# Designing a minibinder against an Actinoplanes carboxypeptidase family protein

How do you grip the edge of a β-sheet? Its exposed backbone offers hydrogen bonds, but the side chains around it mix greasy patches with charges of both signs. That is the problem posed by our target, a carboxypeptidase family protein from Actinoplanes, or possibly one domain of it.

Here is the target: MARPLTPPTQRAGRVVDTSGRPVPYAIVVIVSGSVPMPEIALRTDADGRFGLRLPPGIFTLRAHGPDGSGDTAVEAGTAGDEIVITITPQTVAEGE

And here is our starting binder, 81 residues long: QNGRPFLLIRDRKYTKSELRKAARKFIKYLKEYDPDSPVYVMIEKPNKDGSVSARELGPYPNEESYIDKIIEDIEKVLKEQ

The two are predicted to dock like this:
């Protein structure tokens, strides 16, 4: 076994705006990670929620909504709370 | 049911070899982590106002034999953008 003994697990997340309101149909991408991953995107559901299977590692996720974007760091393979990505409204040209 | 994973394609030029490699890597990911999932593709286009548009493709069978069809459809969308 070349990988850690902890298998990839589903991680739950949600995308919210600065008021804590869900952002439905946002695009979530993996910006970087400590282990190789394919280029993956997710789209949040009507309640602003998404799920992603992650191997153990440290990842940066980015959410894009209609008004802006936000990043968060995720540590997978340990005890994990729900991932929360906050989109900052009126942000322009944040880069990818 | 949280959202499904998409193969992410950015708004840039790709060679066929790059697209084929990306599709194979994504199919391998699906077979390891979500083997019953079809292939879906998201082709993003950053807009001038900072928002991101996307075109979605799929479903395709989760099989390497469909990779050439997948990349053909990706190339068509990228050419239109």
């Amino acid at each position: 076994m070349a990988r850690p003994l902890t298998p990839p697990t589903q991680r739950a997340g949600r995308v919210v705006d600065t008021s804590g309101r869900p952002v439905p149909y946002a695009i979530v991408v993996i910006v970087s990670g400590s282990v190789p991953m394919p280029e993956i995107a997710l789209r949040t559901d009507a309640d602003g929620r998404f799920g992603l299977r992650l191997p153990p590692g440290i990842f940066t996720l980015r959410a894009h909504g209609p008004d802006g974007s936000g990043d968060t760091a995720v540590e997978a393979g340990t005890a994990g709370d729900e991932i929360v990505i906050t989109i900052t409204p009126q942000t322009v040209a944040e880069g990818e | 049911q949280n959202g499904r994973p998409f193969l992410l394609i950015r708004d840039r030029k790709y060679t066929k070899s790059e697209l084929r490699k990306a599709a194979r890597k994504f199919i391998k990911y699906l077979k390891e982590y979500d083997p019953d999932s079809p292939v879906y593709v998201m082709i993003e286009k950053p807009n001038k106002d900072g928002s991101v548009s996307a075109r979605e493709l799929g479903p395709y069978p989760n099989e390497e034999s469909y990779i050439d069809k997948i990349i053909e459809d990706i190339e068509k969308v990228l050419k239109e953008q």

The binder lays its first strand along the target's Glu39 to Ala41, while its first helix covers the target's Pro38 and Ile40. All structures and binding effects here are model predictions, and experiments might show something different.

In each round, a script makes substitutions in the best binder so far, the incumbent, and we compare the two.

## Round 1: Leu8 to valine

Per the model, valine in place of Leu8 probably lowers affinity sharply. On the binder's first strand, leucine touches the target's Val29, Glu39, Ile40 and Ala41. Valine keeps the backbone hydrogen bond to Glu39 but no longer reaches Val29, so it may simply be too short. The starting design remains the incumbent.

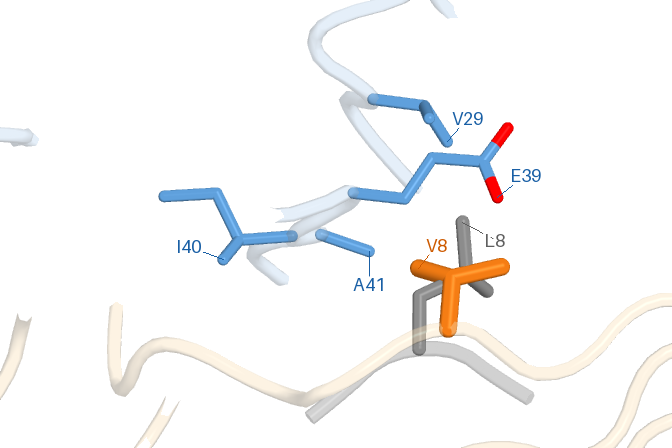
Valine replaces Leu8 beside target Val29, Glu39, Ile40 and Ala41, with the old side chain gray, the new one orange and the target's residues blue. Dashes in these pictures mark polar contacts in a single prediction; the description keeps to bonds found in a majority of the models.

## Round 2: Arg4 to tryptophan, Leu7 to lysine, Ser51 to tyrosine

When tryptophan in place of Arg4, lysine in place of Leu7 and tyrosine in place of Ser51 are modeled, the complex is greatly destabilized. The original strand residues at most graze the target. The model cannot place the variant reliably, so we have no new contacts to explain the loss, and we drop all three.

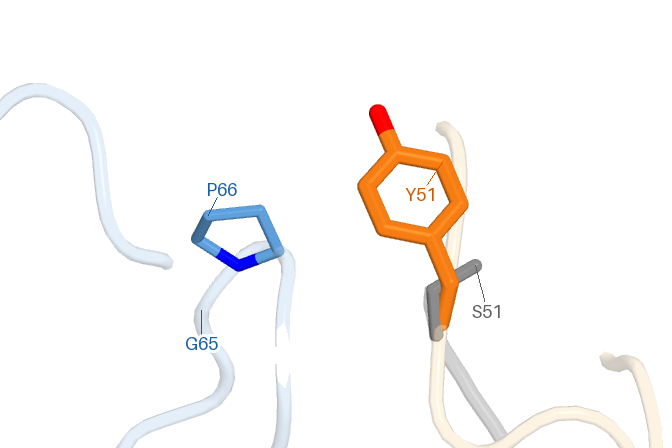
Tyrosine replaces Ser51 near target Gly65 and Pro66, with the variant laid onto the earlier pose.

## Round 3: Arg10 to glutamate, Met42 to glutamine, Glu56 to arginine

Introducing glutamate in place of Arg10, glutamine in place of Met42 and arginine in place of Glu56 greatly decreases predicted affinity. Two salt bridges disappear, from binder position 10 to target Glu39 and from position 56 to target Arg43, which now faces a like charge. Glutamine gives up methionine's packing on the target's Ile27 and Ala41, and the binder shifts. Any of these could contribute, and none is kept.

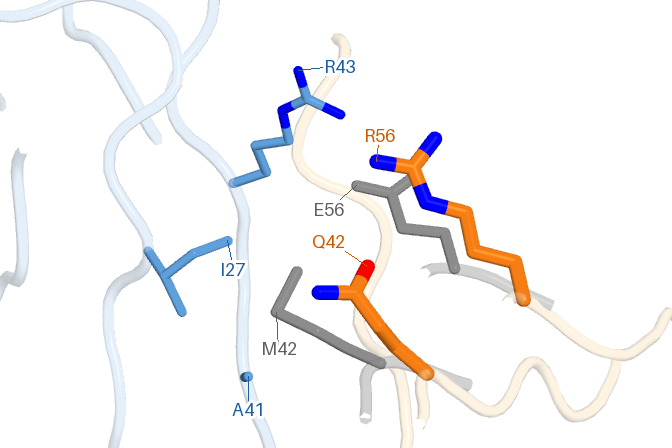
Glutamine replaces Met42 and arginine replaces Glu56 near target Ile27, Ala41 and Arg43.

## Round 4: Arg4 to histidine, Phe6 to valine, Leu7 to alanine

With histidine in place of Arg4, valine in place of Phe6 and alanine in place of Leu7, the interaction is expected to be strongly disfavored. His4 gains a backbone hydrogen bond to target Arg43, and Val6 still pairs with target Ala41. But the binder moves, and its Lys25 and Tyr29 leave the target's Pro38. The loosened helix may outweigh the extra bond. The incumbent stays.

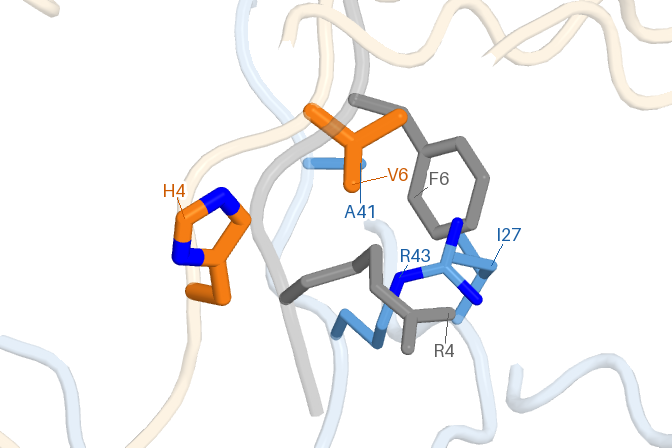
Valine replaces Phe6 and histidine replaces Arg4 near target Ile27, Ala41 and Arg43, with the old binder laid onto the new pose.

## Round 5: Gln1 to histidine, Pro5 to serine, Glu44 to methionine

Per the model, histidine in place of Gln1, serine in place of Pro5 and methionine in place of Glu44 probably boost affinity. On the binder's second strand, Met44 packs against target Val29, where glutamate made no lasting contact. Positions 1 and 5 still only brush the target, though serine restores a backbone NH that proline lacks, which may suit a strand. We cannot divide the credit, and all three enter the new incumbent.

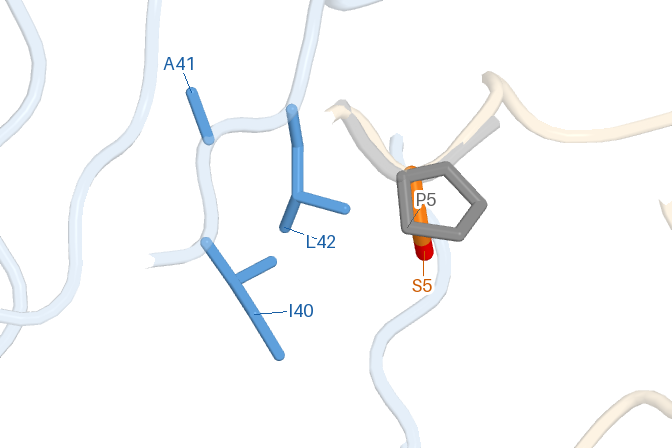
Serine replaces Pro5 beside target Ile40, Ala41 and Leu42.

## Round 6: Leu8 to glutamine, Lys13 to proline, Ala22 to methionine

When glutamine in place of Leu8, proline in place of Lys13 and methionine in place of Ala22 are modeled, the complex is stabilized. Glutamine keeps leucine's contacts and adds a hydrogen bond to target Glu39. Met22 reaches that same glutamate from the helix, where alanine made no contact, while loop position 13 stays off the target. Fuller contact around Glu39 plausibly helps, and we carry all three forward.

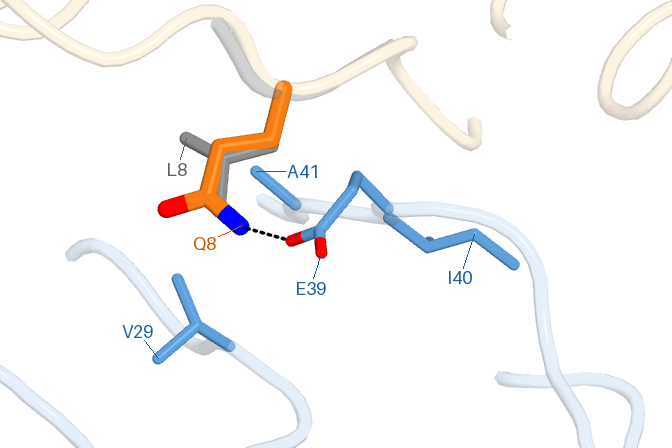
Glutamine replaces Leu8 among target Val29, Glu39, Ile40 and Ala41.

## Round 7: Asn2 to phenylalanine, Lys25 to methionine, Met42 to isoleucine

Introducing phenylalanine in place of Asn2, methionine in place of Lys25 and isoleucine in place of Met42 decreases predicted affinity. Phe2 trades hydrogen bonds with the target's Asp45 and Gly51 for contact with its Ala12. Met25 rests on target Pro38, as lysine did, and Ile42 touches less of the target than methionine. We keep the incumbent.

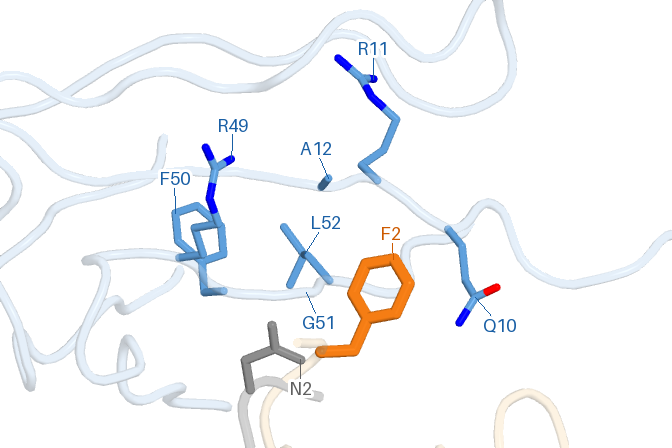
Phenylalanine replaces Asn2 near target Ala12, Phe50 and Gly51.

## Round 8: Met42 to isoleucine

With isoleucine in place of Met42 alone, the interaction is expected to be disfavored. Methionine spans the target's Ile27, Ala41 and Arg43, whereas isoleucine reaches only Ile27. The binder's Gln8 also loses its extra hydrogen bond. A long, flexible, nonpolar chain seems to fit best, and this substitution could account for the previous loss too. Methionine stays.

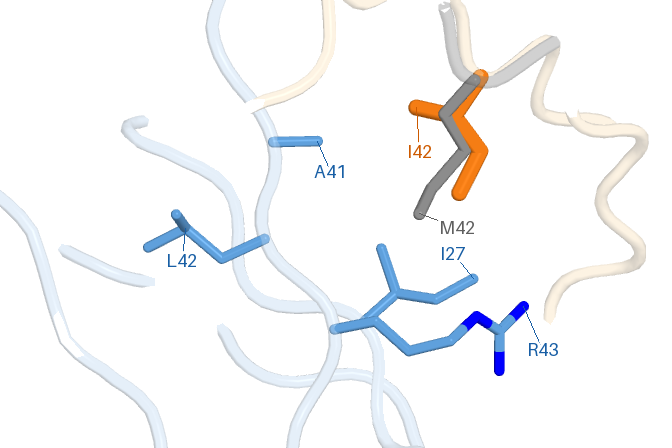
Isoleucine replaces Met42 near target Ile27, Ala41, Leu42 and Arg43.

## Round 9: Asp34 to valine

Per the model, valine in place of Asp34 probably leaves affinity about the same. From a binder loop, valine packs against target Arg53, which aspartate only skims. The added contact apparently buys little, so we retain aspartate.

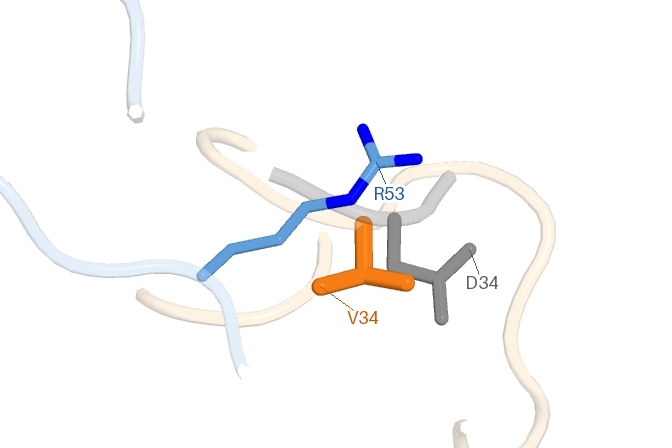
Valine replaces Asp34 beside target Arg53.

## Round 10: Arg4 to tyrosine, Gln8 to leucine, Asp34 to glutamate

When tyrosine in place of Arg4, leucine in place of Gln8 and glutamate in place of Asp34 are modeled, the complex is destabilized. Tyr4 settles against the target's Ile40, Leu42 and Leu52, and Glu34 forms a salt bridge with its Arg53. But notice the binder's strand: Ser5 and Leu7 take over the backbone bonds of positions 6 and 8, and Leu8 loses contact. This slip by one residue may cost more than the gains repay. The incumbent holds.

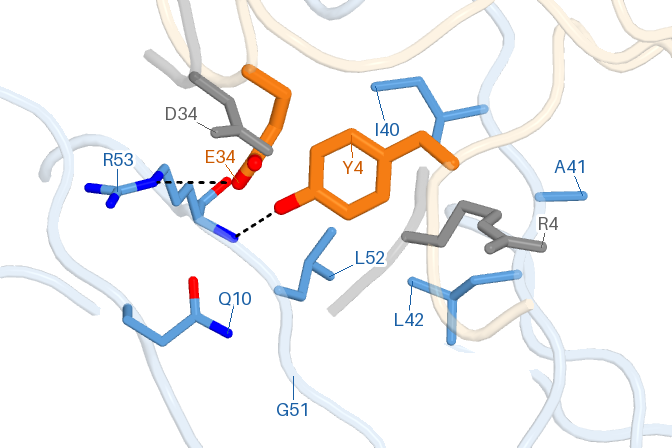
Tyrosine replaces Arg4 and glutamate replaces Asp34 near target Ile40, Leu42, Leu52 and Arg53.

## Round 11: Gln8 to tyrosine

Introducing tyrosine in place of Gln8 decreases predicted affinity. The ring touches the same target residues and the backbone pairing survives, but the side-chain hydrogen bond to target Glu39 goes. That loss, or the ring's rigid bulk, may be responsible. We keep glutamine.

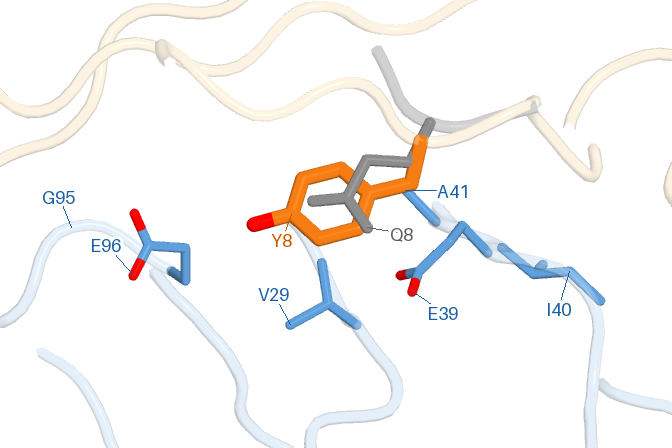
Tyrosine replaces Gln8 near target Val29, Glu39, Ile40 and Ala41.

## Round 12: Phe6 to alanine, Gln8 to valine, Asp49 to threonine

With alanine in place of Phe6, valine in place of Gln8 and threonine in place of Asp49, the interaction is expected to be disfavored. Both strand positions keep their backbone bonds, but Ala6 stops packing on target Ala41, and Val8 again falls short of target Val29. Thr49, in a loop, makes only glancing contact. Strand pairing apparently needs side-chain support, and the incumbent stands.

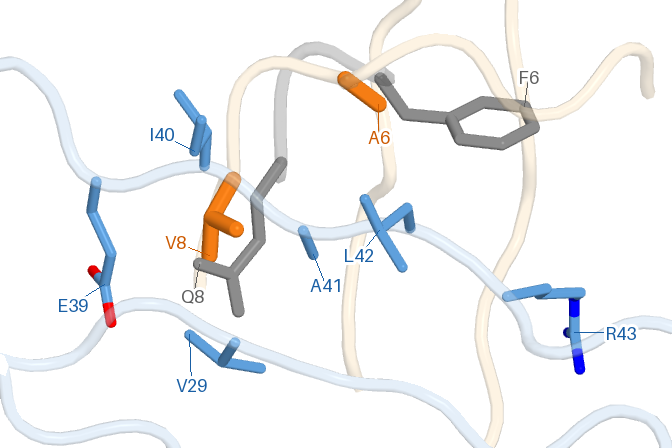
Valine replaces Gln8 and alanine replaces Phe6 near target Val29 and Glu39 through Arg43.

## Round 13: Phe6 to tyrosine, Met44 to phenylalanine, Glu56 to lysine

Per the model, tyrosine in place of Phe6, phenylalanine in place of Met44 and lysine in place of Glu56 probably lower affinity sharply. Tyr6 preserves the old contacts, and Phe44 extends from target Ile27 onto Val29 and Ala41. Lys56, however, turns the salt bridge with target Arg43 into a meeting of like charges. That echoes round 3 and makes repulsion our main suspect, though neither round isolates it. Nothing carries forward.

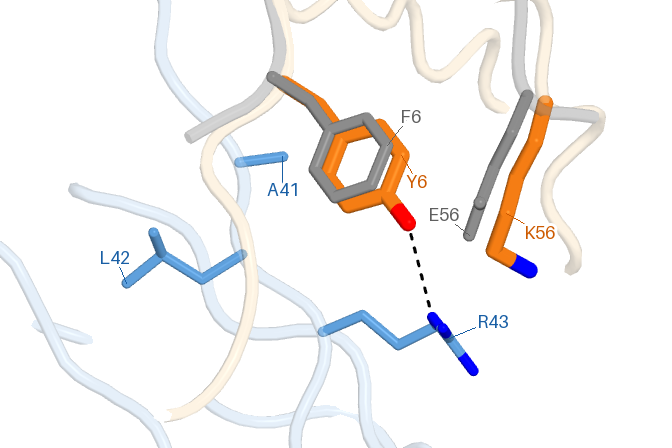
Tyrosine replaces Phe6 and lysine replaces Glu56 near target Ala41, Leu42 and Arg43.

## Round 14: Gly3 to threonine

When threonine in place of Gly3 is modeled, the complex is essentially unaffected. Glycine hardly meets the target, while threonine packs on its Leu42, Phe50 and Gly51 and hydrogen-bonds to the Gly51 backbone. Perhaps lost flexibility in this loop offsets the gain. Glycine stays.

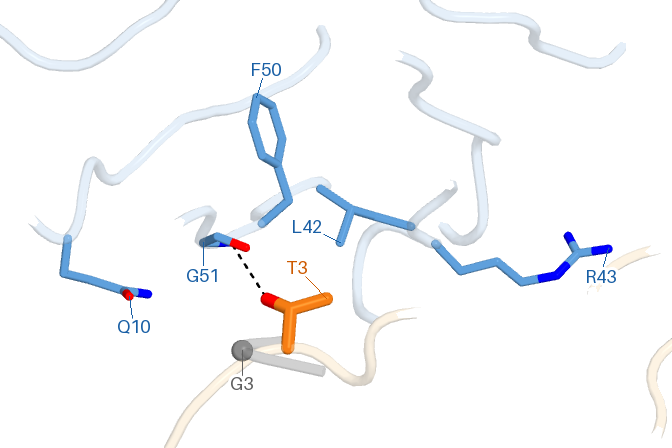
Threonine replaces Gly3 near target Leu42, Phe50 and Gly51.

## Round 15: Leu30 to methionine

Introducing methionine in place of Leu30 increases predicted affinity. Neither side chain makes steady contact with the target, so the effect is presumably indirect, perhaps through how the helix packs within the binder. The binder's Arg4 gains a backbone bond to target Arg43, and its Phe6 reaches target Leu42. Some helix contacts fade, as does Gln8's side-chain hydrogen bond, which therefore seems dispensable. This is our new incumbent.

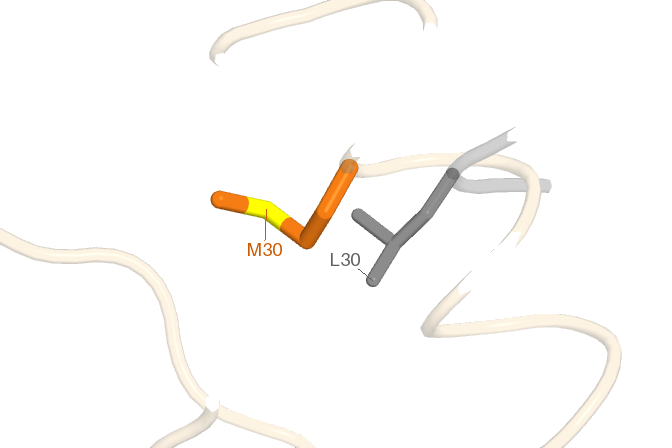
Methionine replaces Leu30, with no target residue close enough to draw.

## Round 16: Phe6 to methionine, Arg10 to glutamine, Lys25 to leucine

With methionine in place of Phe6, glutamine in place of Arg10 and leucine in place of Lys25, the interaction is expected to be strongly disfavored. Met6 loses the ring's packing on target Ala41 through Arg43, and position 10 loses its salt bridge to target Glu39. Leu25 gains contact with target Pro38, but the binder shifts and its Asn2 comes away. The losses likely combine, and we discard the set.

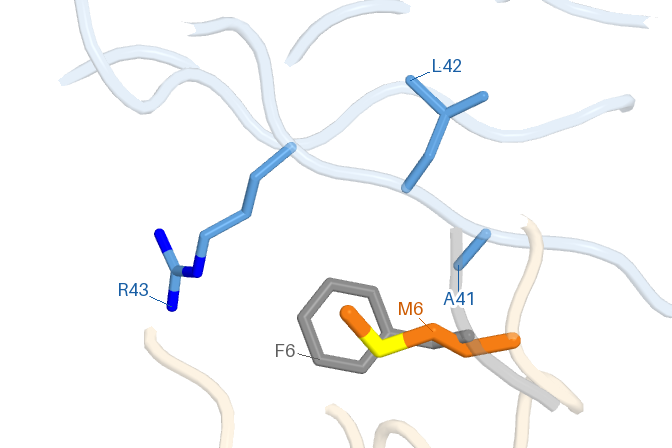
Methionine replaces Phe6 beside target Ala41, Leu42 and Arg43.

## Round 17: Ser5 to tryptophan, Phe6 to tyrosine, Tyr29 to glutamate

Per the model, tryptophan in place of Ser5, tyrosine in place of Phe6 and glutamate in place of Tyr29 probably lower affinity sharply. Trp5 packs broadly on the target's Ile40, Leu42, Leu52 and Arg53, and Tyr6 keeps phenylalanine's contacts. But Glu29 gives up tyrosine's packing on target Pro38, Ile40 and Arg53, along with its hydrogen bond to the Arg53 backbone. The binder's Glu32 and Tyr33 lose contacts too, suggesting a loosened helix. The incumbent remains.

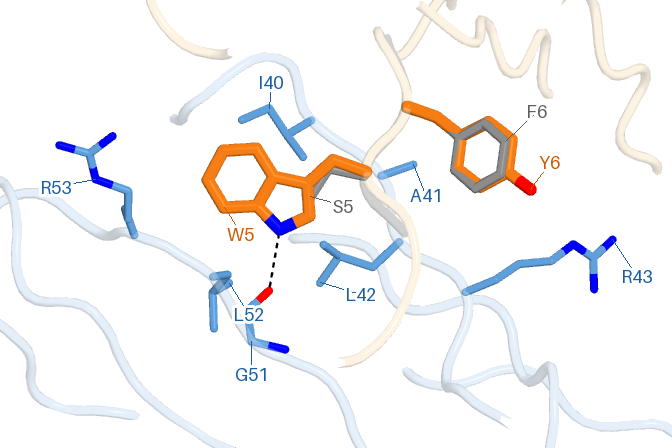
Tyrosine replaces Phe6 and tryptophan replaces Ser5 near target Ile40, Leu42, Leu52 and Arg53.

## What this target asks of a binder

Our best design comes from round 15 and carries the substitutions of rounds 5, 6 and 15. It is predicted to bind far better than the start, with a confidently modeled interface.

Here is its sequence: HNGRSFLQIRDRPYTKSELRKMARKFIKYMKEYDPDSPVYVMIMKPNKDGSVSARELGPYPNEESYIDKIIEDIEKVLKEQ

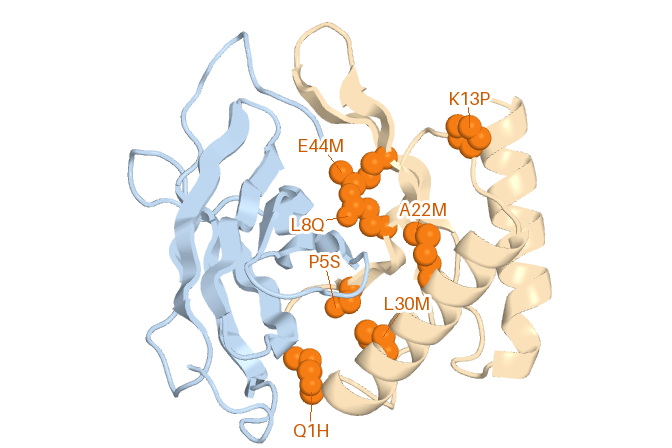
The final complex shows the target in pale blue and the binder in pale orange, with side chains that differ from the start as orange spheres.

The predictions favor a strand held in register, with binder positions 4, 6 and 8 bonded to the backbone of target Arg43, Ala41 and Glu39. They favor phenylalanine at 6 and an unbranched β-carbon with moderate reach at 8, as in glutamine. Alongside, flexible methionines at 42 and 44 cover the target's Ile27 and Val29.

On the helix, the favored design lays aromatic Phe26, Tyr29 and Tyr33 across the target's surface from Pro38 and Ile40 to Arg53, supported by methionines at 22 and 30. Its charges complement the target's, with binder Arg10 facing Glu39 and binder Glu56 facing Arg43.

The predictions argue against valine or tyrosine at 8 and isoleucine at 42. Less certainly, since these came with other substitutions, they argue against removing the rings at 6 and 29 or breaking either of those salt bridges. Extra contacts at positions 3 and 34 bring no clear gain, and the model rewards no new contact that comes with a slipped strand or a shifted binder.